# Fitting an antibody to an aromatic, acidic surface

The site on this conjugal transfer protein mixes aromatic rings with aspartates. Rings favor close nonpolar company, while carboxylates are costly to bury without hydrogen-bond partners. A binder, here an antibody Fv, has to accommodate both within one small patch.

Target: MEYKVQINSLDNFKAWSGGLTTLNTVRERGGVDTLTVICEDIFSGDIPTETTINDWLWFDSDFIYQALGYDDLLEAS

Starting antibody: VH: QVQLVQSGAEVKKPGASVKVSCKAFGYTFMYYVMHWVRQAPGQGLEWVGWITLITGATNYAQKFQGRVTMTRDTSISTAYMELSRLRSDDTAVYYCARQDNGYSAFGIWGQGTMVTVSS VL: DIQMTQSPSSVSASVGDRVTIACRASESDYDHFNWYQQRPGKAPQLLIYAADKLASGVPSRFSGSGSGTDFTLTINSLQPEDFATYYCQQELDKRYTFGGGTKLEIK

A model of the two together, with the target as the first chain:
Amino acid sequence: MEYKVQINSLDNFKAWSGGLTTLNTVRERGGVDTLTVICEDIFSGDIPTETTINDWLWFDSDFIYQALGYDDLLEAS
Amino acid sequence: QVQLVQSGAEVKKPGASVKVSCKAFGYTFMYYVMHWVRQAPGQGLEWVGWITLITGATNYAQKFQGRVTMTRDTSISTAYMELSRLRSDDTAVYYCARQDNGYSAFGIWGQGTMVTVSS
Amino acid sequence: DIQMTQSPSSVSASVGDRVTIACRASESDYDHFNWYQQRPGKAPQLLIYAADKLASGVPSRFSGSGSGTDFTLTINSLQPEDFATYYCQQELDKRYTFGGGTKLEIK
Repeated sequence: MEYKVQINSLDNFKAWSGGLTTLNTVRERGGVDTLTVICEDIFSGDIPTETTINDWLWFDSDFIYQALGYDDLLEAS
Repeated sequence: QVQLVQSGAEVKKPGASVKVSCKAFGYTFMYYVMHWVRQAPGQGLEWVGWITLITGATNYAQKFQGRVTMTRDTSISTAYMELSRLRSDDTAVYYCARQDNGYSAFGIWGQGTMVTVSS
Repeated sequence: DIQMTQSPSSVSASVGDRVTIACRASESDYDHFNWYQQRPGKAPQLLIYAADKLASGVPSRFSGSGSGTDFTLTINSLQPEDFATYYCQQELDKRYTFGGGTKLEIK
């Protein structure tokens, strides 16, 4: 059963697996407030579940890093 | 009903391209990662790649780099896989599969699309 | 890329038998290791996720386990509907690998 989540700050988001890797990377660079704004813009339609947010952090990490200016982290495919 | 419905069988000549569609029903299409997996006749499953449906970011298996393009149209809840420069060994059933949110597993599969490449 | 060796490639067994299928990986992540069942002419179906968790609707005679890079799928008390091919699968670093498959024939 998926839970719908209201997010005030991603610093409080309980990420896991590859989602946690991305979130910690952004925390280390001080970008969590900006990431929270990006997340709110992405999910401005339907309220996402916590699993949806975690998958976004996990699988869209290159989008996130590019949006935050972390070009040194962009993955080669 | 949560389901994935794929386009019909295709017969192609070597060198041509094929584009397979996968239409989603019964769930919020953009919230899931979509995978493509193929299976040659009598053979095992082979992962082709994934597309995130929020941003359209992709990751392809090395074998398909440069020949596969995955896209989506969120307005009609449809994902696409295009494979170019077809060879006879591309003959396979091509499946779309939805990744379960928060897990690595594929809980929902399309019915498969047979692509036959012959001279 | 991850290397995955699935064994045996085929097995014949009788109804009521216990069958174990093995998968060995060059690297592993227990939580991202999955098993699928594919009946003849059908799409694969998720059977086990996160190495040991049953997918919805899967009978309790199926179980999964792992230790290090070695993973197993066990079918206790084999039933006629279990005639199928079984695939292990693993995700590491957002890349996916299937095992070669094990064809289970029921005698």

All structures and binding effects here are computed, and none has been tested by experiment. Numbering runs sequentially along each chain. Antibody residues carry a VH or VL label, and unlabelled residues belong to the target. Each variant is built from and compared with the incumbent, the best design so far.

## VH V33Y

What happens when VH Val33 becomes tyrosine?

Prediction: Computed binding drops sharply. The valine rests against target Phe59, whereas the variant has no reliable binding pose. A tyrosine ring may be too large for this space.

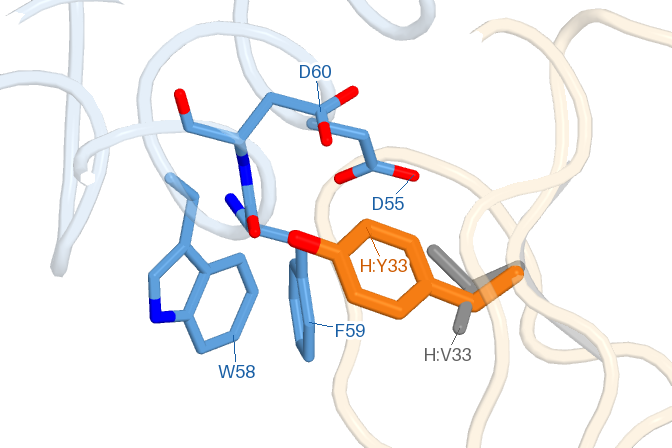
VH V33Y overlaid on the earlier pose, with the old side chain gray, the new one orange, and target Asp55, Trp58, Phe59 and Asp60 blue. These views use one predicted model apiece and draw its polar contacts as dashes; the text counts only contacts that most of the models share.

## VH T55R

How does arginine fare in place of VH Thr55?

Prediction: The variant ranks far lower. Threonine hydrogen-bonds to target Asp60 and touches Phe63. Arginine could in principle pair with the aspartate, but no convincing complex emerges, suggesting that fit matters more here than opposite charge.

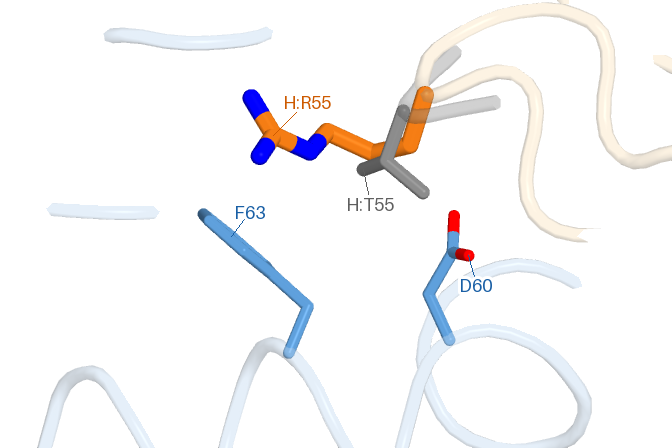
VH T55R beside target Asp60 and Phe63.

## VH T55L, VH Q99L and VL K94S

What do two leucines and a serine do?

Prediction: They make a much poorer predicted binder, with an uncertain pose. Leucine cannot reproduce the VH Thr55 hydrogen bond, and serine probably lacks the reach of VL Lys94, which bonds to the target's Trp58 backbone and Ser61. VH Gln99, a neighbor of Phe59, changes too, so the causes are entangled.

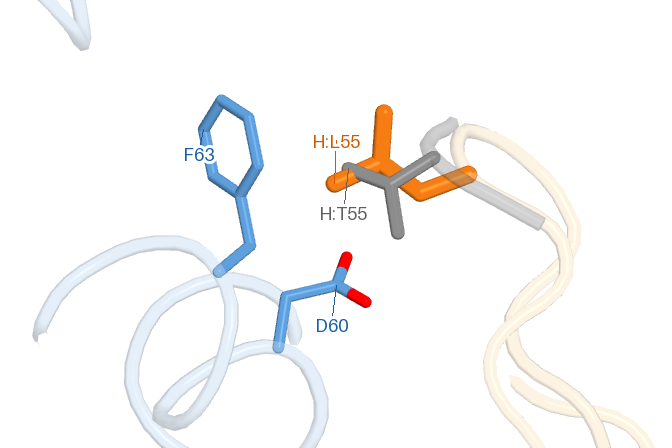
VH T55L with target Asp60 and Phe63.

## VH G102Y, VL D93N and VL Y96F

What follows from adding a ring, neutralizing an acid and removing a hydroxyl?

Prediction: Computed binding goes up, and all three mutations carry forward. VH Tyr102 keeps glycine's backbone hydrogen bond to target Trp16 and adds packing against it, though the bond to Asp55 goes. VL Phe96 still meets Phe59, while VL position 93 has no lasting contact either way.

Elsewhere, VH Thr28 gains a hydrogen bond to Asp46, and VH Asn101 loses those to target Thr52 and Asp55. The new packing may help offset these losses, but no single mutation can be credited.

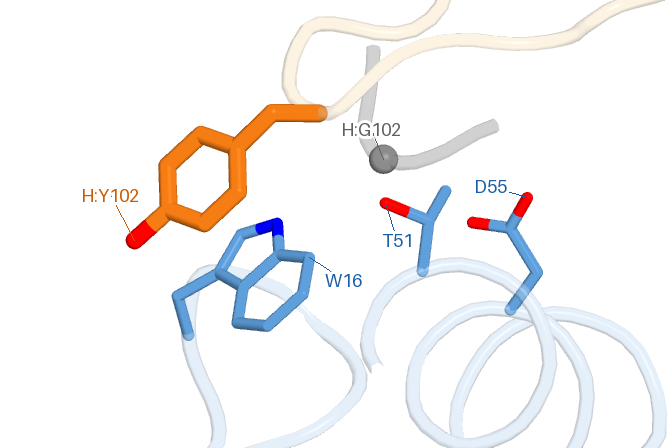
VH G102Y among target Trp16, Thr51 and Asp55.

## VH V33I and VL F33L

How does a nonpolar swap in each chain play out?

Prediction: The pair ranks higher and becomes the incumbent. VH Ile33 retains target Phe59 and also reaches Asp55, so one extra carbon may fit where tyrosine seemingly does not. VL position 33 has no consistent target contact before or after, but could act indirectly: neighboring VL His32 lets go of Ser17 and Trp58.

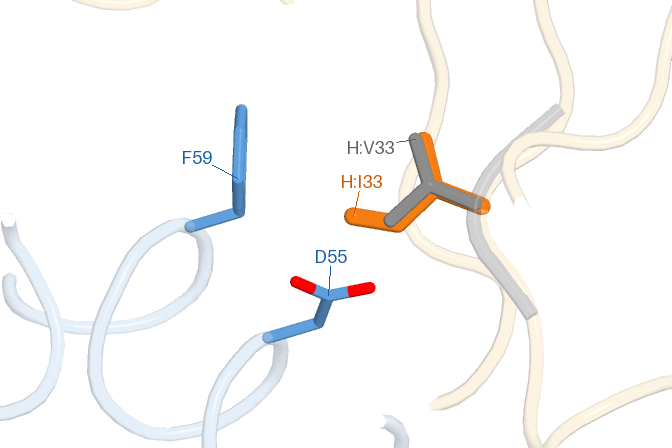
VH V33I next to target Asp55 and Phe59.

## VH W50F and VL K94M

What if a ring shrinks and lysine becomes methionine?

Prediction: Computed binding falls steeply. Both positions still touch target Phe59, but VL Met94 loses the Trp58 packing and the hydrogen bonds to Trp58 and Ser61. The missing amino group is a plausible cause, though the smaller VH ring may contribute.

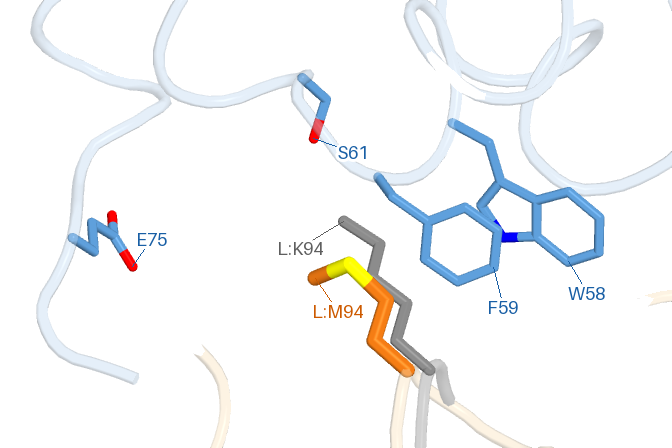
VL K94M with target Trp58, Phe59, Ser61 and Glu75.

## VH I33V, VH I54F and VL E91F

What comes of restoring valine alongside two new phenylalanines?

Prediction: This variant ranks far lower and cannot be placed with confidence. In the incumbent, VH Ile54 nestles against target Ile42, Phe43 and Trp56, and VL Glu91 against Trp58. Rings may crowd these spots, while valine may forfeit the reach of VH Ile33 to Asp55.

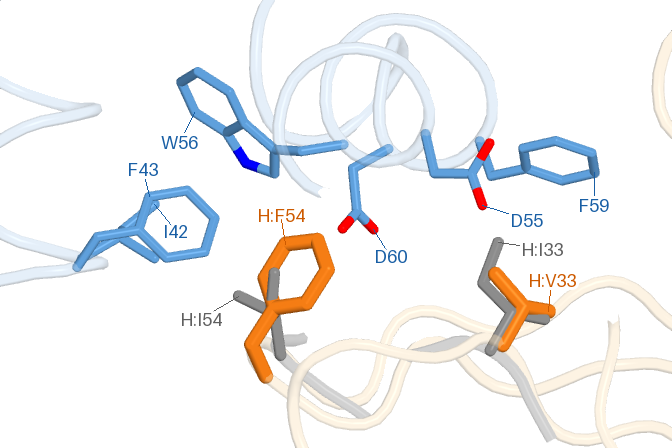
VH I54F and VH I33V with target Ile42, Phe43, Asp55, Trp56 and Phe59.

## VH Y102I, VL H32S and VL K94Y

How does the complex respond when two rings leave and another arrives?

Prediction: The mutations are expected to destabilize it severely, and its geometry is unresolved. They replace the VH Tyr102 ring on target Trp16 and the hydrogen-bonding amino group of VL Lys94. VL His32 only grazes Ser17, making it a less obvious cause.

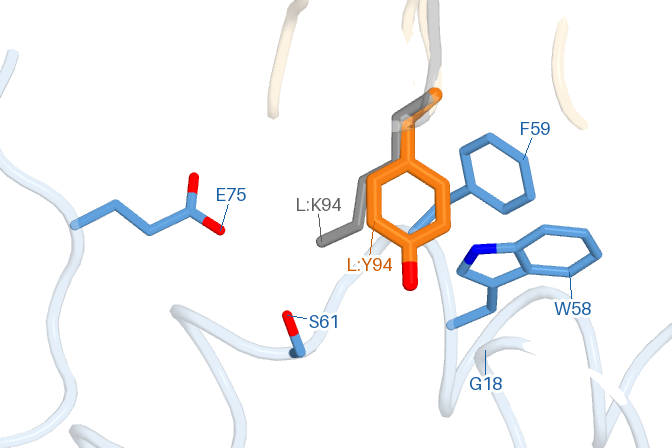
VL K94Y overlaid on the earlier pose, near target Trp58, Phe59 and Ser61.

## VH A57S

Does adding a hydroxyl to VH Ala57 matter?

Prediction: Computed binding is about unchanged, so the incumbent stays. Serine turns a glancing contact with target Asp60 into a hydrogen bond. Meanwhile VH Ile54 loses Trp56 and VL Glu91 loses Trp58, which may cancel any benefit.

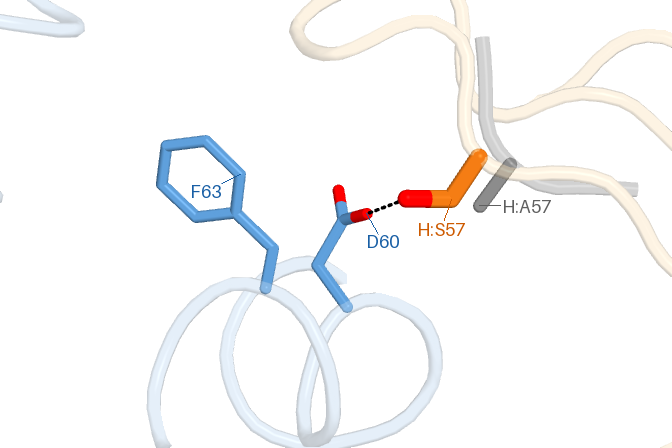
VH A57S beside target Asp60 and Phe63.

## VH Y32F, VH W50F and VL F96L

What does trimming three aromatic side chains do?

Prediction: The result is a far poorer predicted binder. VL Leu96 loses target Phe59, VH Phe50 keeps it, and VH Phe32 gains only a faint touch on target Thr52. VL Lys94 also loses its bond to the Trp58 backbone. Although VH Gln99 and VL Glu91 pick up Phe59, they apparently cannot substitute for the original rings.

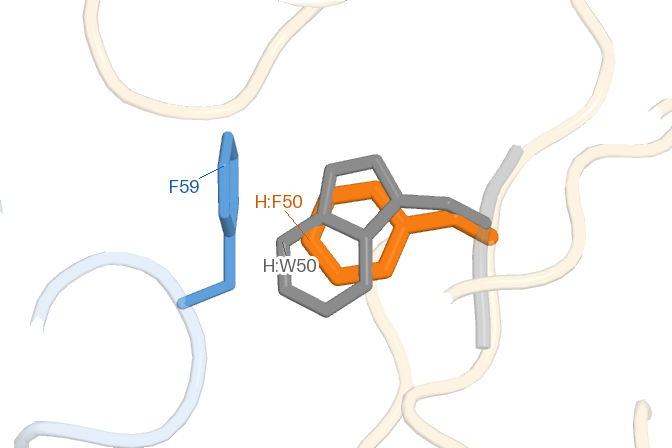
VH W50F with target Phe59.

## VH T28N, VH T55L and VH Q99M

What happens when two threonines and a glutamine are replaced?

Prediction: Computed binding goes far down, leaving no dependable pose. The threonines hydrogen-bond to target Asp46 and Asp60, while VH Gln99 merely brushes Asp55 and Phe59. Losing the VH Thr55 hydroxyl is again a possible cause.

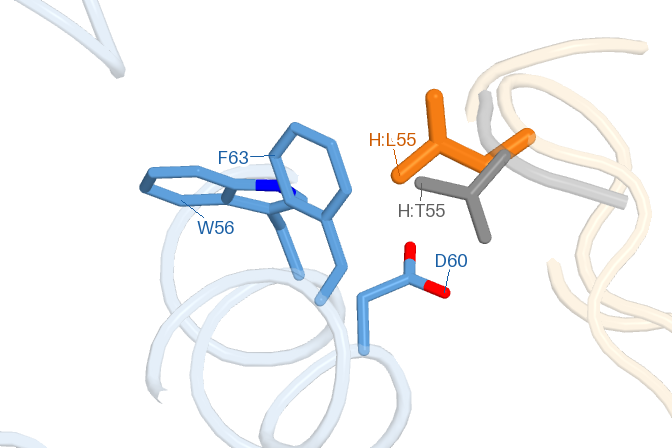
VH T55L near target Trp56, Asp60 and Phe63.

## VH Y31N, VH T52I and VH I54V

How do asparagine, isoleucine and valine fare in these loops?

Prediction: The variant ranks much lower. VH Tyr31 spans target Phe43, Asp46, Pro48 and Thr52, but asparagine keeps only the last. VH Ile52 cannot retain threonine's hydrogen bond to Asp60, and VH Val54 falls short of Trp56. New VL contacts with Trp58 and Phe59 seem insufficient to compensate.

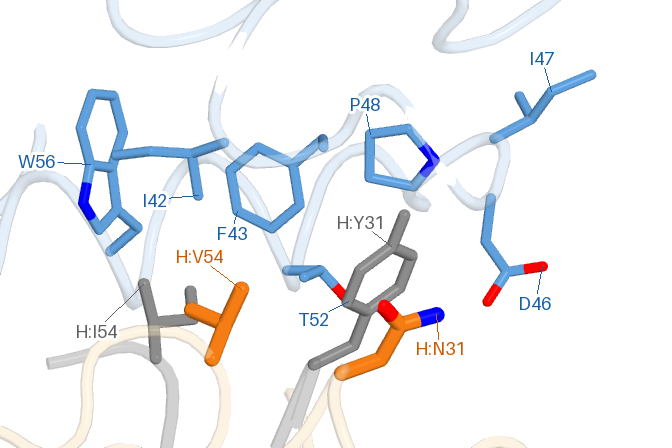
VH Y31N and VH I54V with target Ile42, Phe43, Asp46, Pro48, Thr52 and Trp56.

## VH Y31N

What does that asparagine do alone?

Prediction: Computed binding goes down. VH Asn31 hydrogen-bonds to target Asp46 and still holds target Thr52, but gives up tyrosine's packing against Phe43, Asp46 and Pro48. The VH Thr28 bond to Asp46 also disappears. Polar contacts apparently cannot replace the ring's broad coverage.

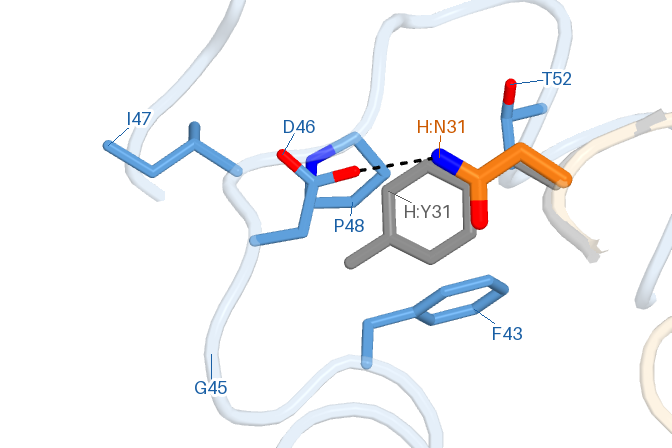
VH Y31N among target Phe43, Asp46, Pro48 and Thr52.

## VH Y31T and VH Q99W

What if one side chain shrinks while another grows?

Prediction: The pair is predicted to destabilize the complex greatly, and no trustworthy pose results. Threonine probably covers less of the target than VH Tyr31, while tryptophan may overfill the spot where VH Gln99 skims Asp55 and Phe59.

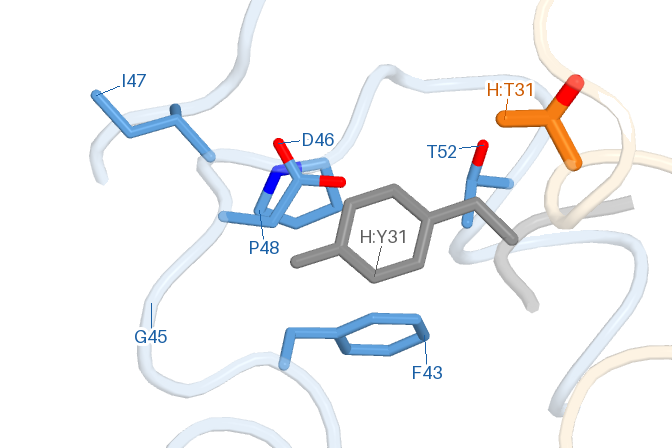
VH Y31T near target Phe43, Asp46, Pro48 and Thr52.

## VH Y31T and VH T55M

How does the same threonine fare with a methionine instead?

Prediction: This variant ranks far lower. VH Thr31 contacts only target Thr52. VH Met55 adds Ile42 to its packing partners but loses the Asp60 hydrogen bond. Extra VL contacts with Ser17 and Trp58 do not appear to repay the missing ring and hydroxyl.

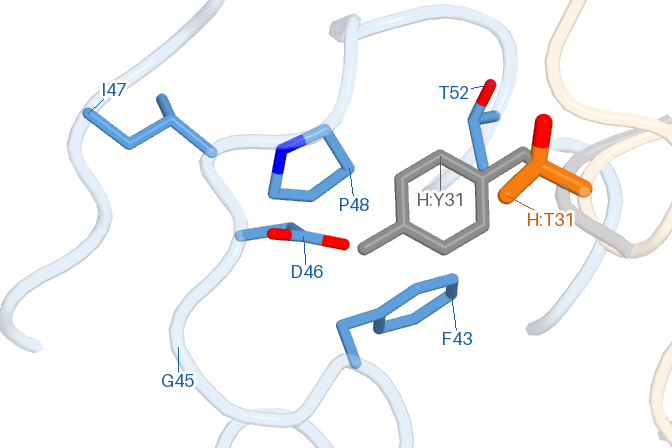
VH Y31T with target Phe43, Thr52 and the Gly45 to Pro48 loop.

## VH Y32N, VH T52M and VL K94W

What do asparagine, methionine and tryptophan bring?

Prediction: They yield a much poorer predicted binder whose placement is unclear. VH Tyr32 has no stable target contact, but VH Thr52 bonds to Asp60, and VL Lys94 to Trp58 and Ser61. Bulkier replacements plausibly disrupt both anchors.

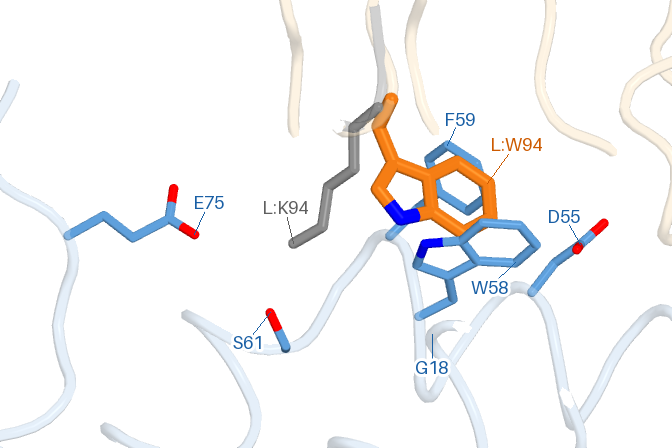
VL K94W overlaid on the earlier pose, near target Trp58, Phe59 and Ser61.

## VH S104T

Does adding a methyl group to VH Ser104 matter?

Prediction: Computed binding goes up, giving a new incumbent. Serine hardly reaches target Trp58 and Phe59, whereas threonine sits against both, probably filling a small gap. VL His32 also regains its Ser17 hydrogen bond and Trp58 contact.

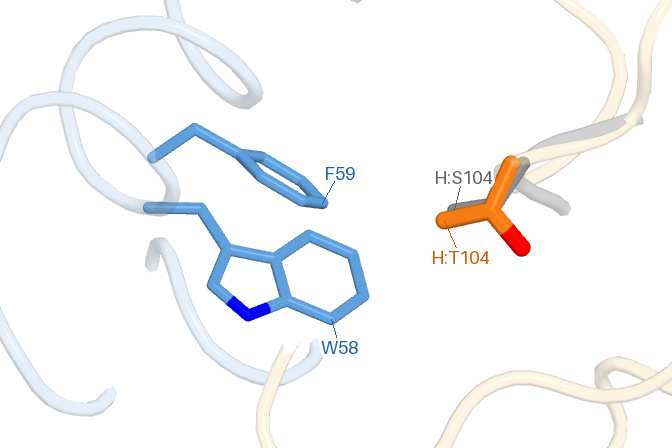
VH S104T beside target Trp58 and Phe59.

## VH Y31L

How does leucine compare with VH Tyr31?

Prediction: It ranks far lower. Leucine still touches target Phe43, Asp46 and Thr52, but loses Pro48 and the hydrogen bond to the Asp46 backbone. VH Thr28 releases Asp46 as well. Hydrophobicity alone seems inadequate here.

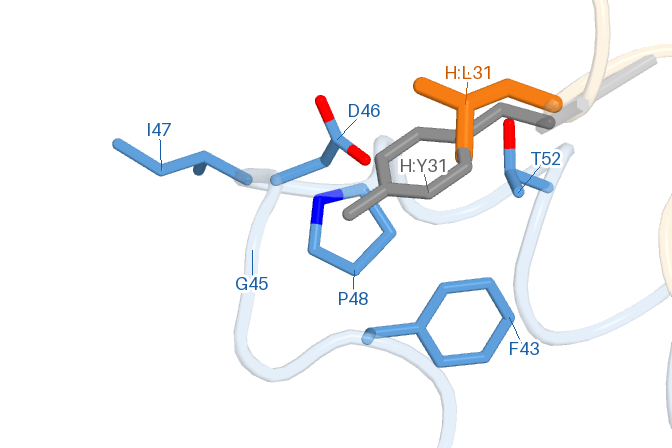
VH Y31L among target Phe43, Asp46, Pro48 and Thr52.

## The resulting design

The best design carries VH V33I, G102Y and S104T with VL F33L, D93N and Y96F. It ranks far higher than the start, and its interface is predicted with moderate confidence.

Final antibody: VH: QVQLVQSGAEVKKPGASVKVSCKAFGYTFMYYIMHWVRQAPGQGLEWVGWITLITGATNYAQKFQGRVTMTRDTSISTAYMELSRLRSDDTAVYYCARQDNYYTAFGIWGQGTMVTVSS VL: DIQMTQSPSSVSASVGDRVTIACRASESDYDHLNWYQQRPGKAPQLLIYAADKLASGVPSRFSGSGSGTDFTLTINSLQPEDFATYYCQQELNKRFTFGGGTKLEIK

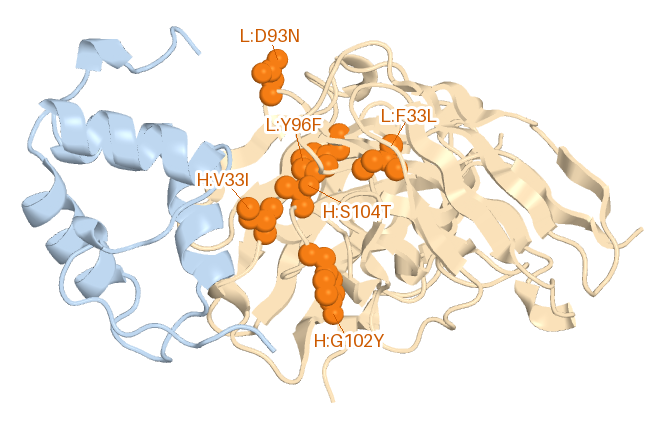
The final complex, with the target pale blue, the antibody pale orange and the mutated side chains as orange spheres.

## What this target wants

The predictions favor snug packing around target Trp58 and Phe59. VH Trp50 and VL Phe96 supply rings, VH Ile33 and VH Thr104 supply compact branched side chains, and VL His32 and VL Glu91 flank Trp58. Nearby, VH Ile54 suits the nonpolar patch of Ile42, Phe43 and Trp56. The role of VH Tyr102 is less certain, since it arrives with other mutations and is not among the final model's main contacts.

They also favor side chains that pack and hydrogen-bond at once: VH Tyr31 across the Asp46 loop, supported by VH Thr28; VH Thr52 and VH Thr55 at Asp60; and VL Lys94 at the Trp58 backbone and Ser61.

Single mutations argue against shrinking VH Tyr31 or placing tyrosine at VH 33 or arginine at VH 55. Combined mutations suggest, less directly, avoiding smaller side chains around Phe59 and any replacement of VL Lys94 or the two threonines that hold Asp60.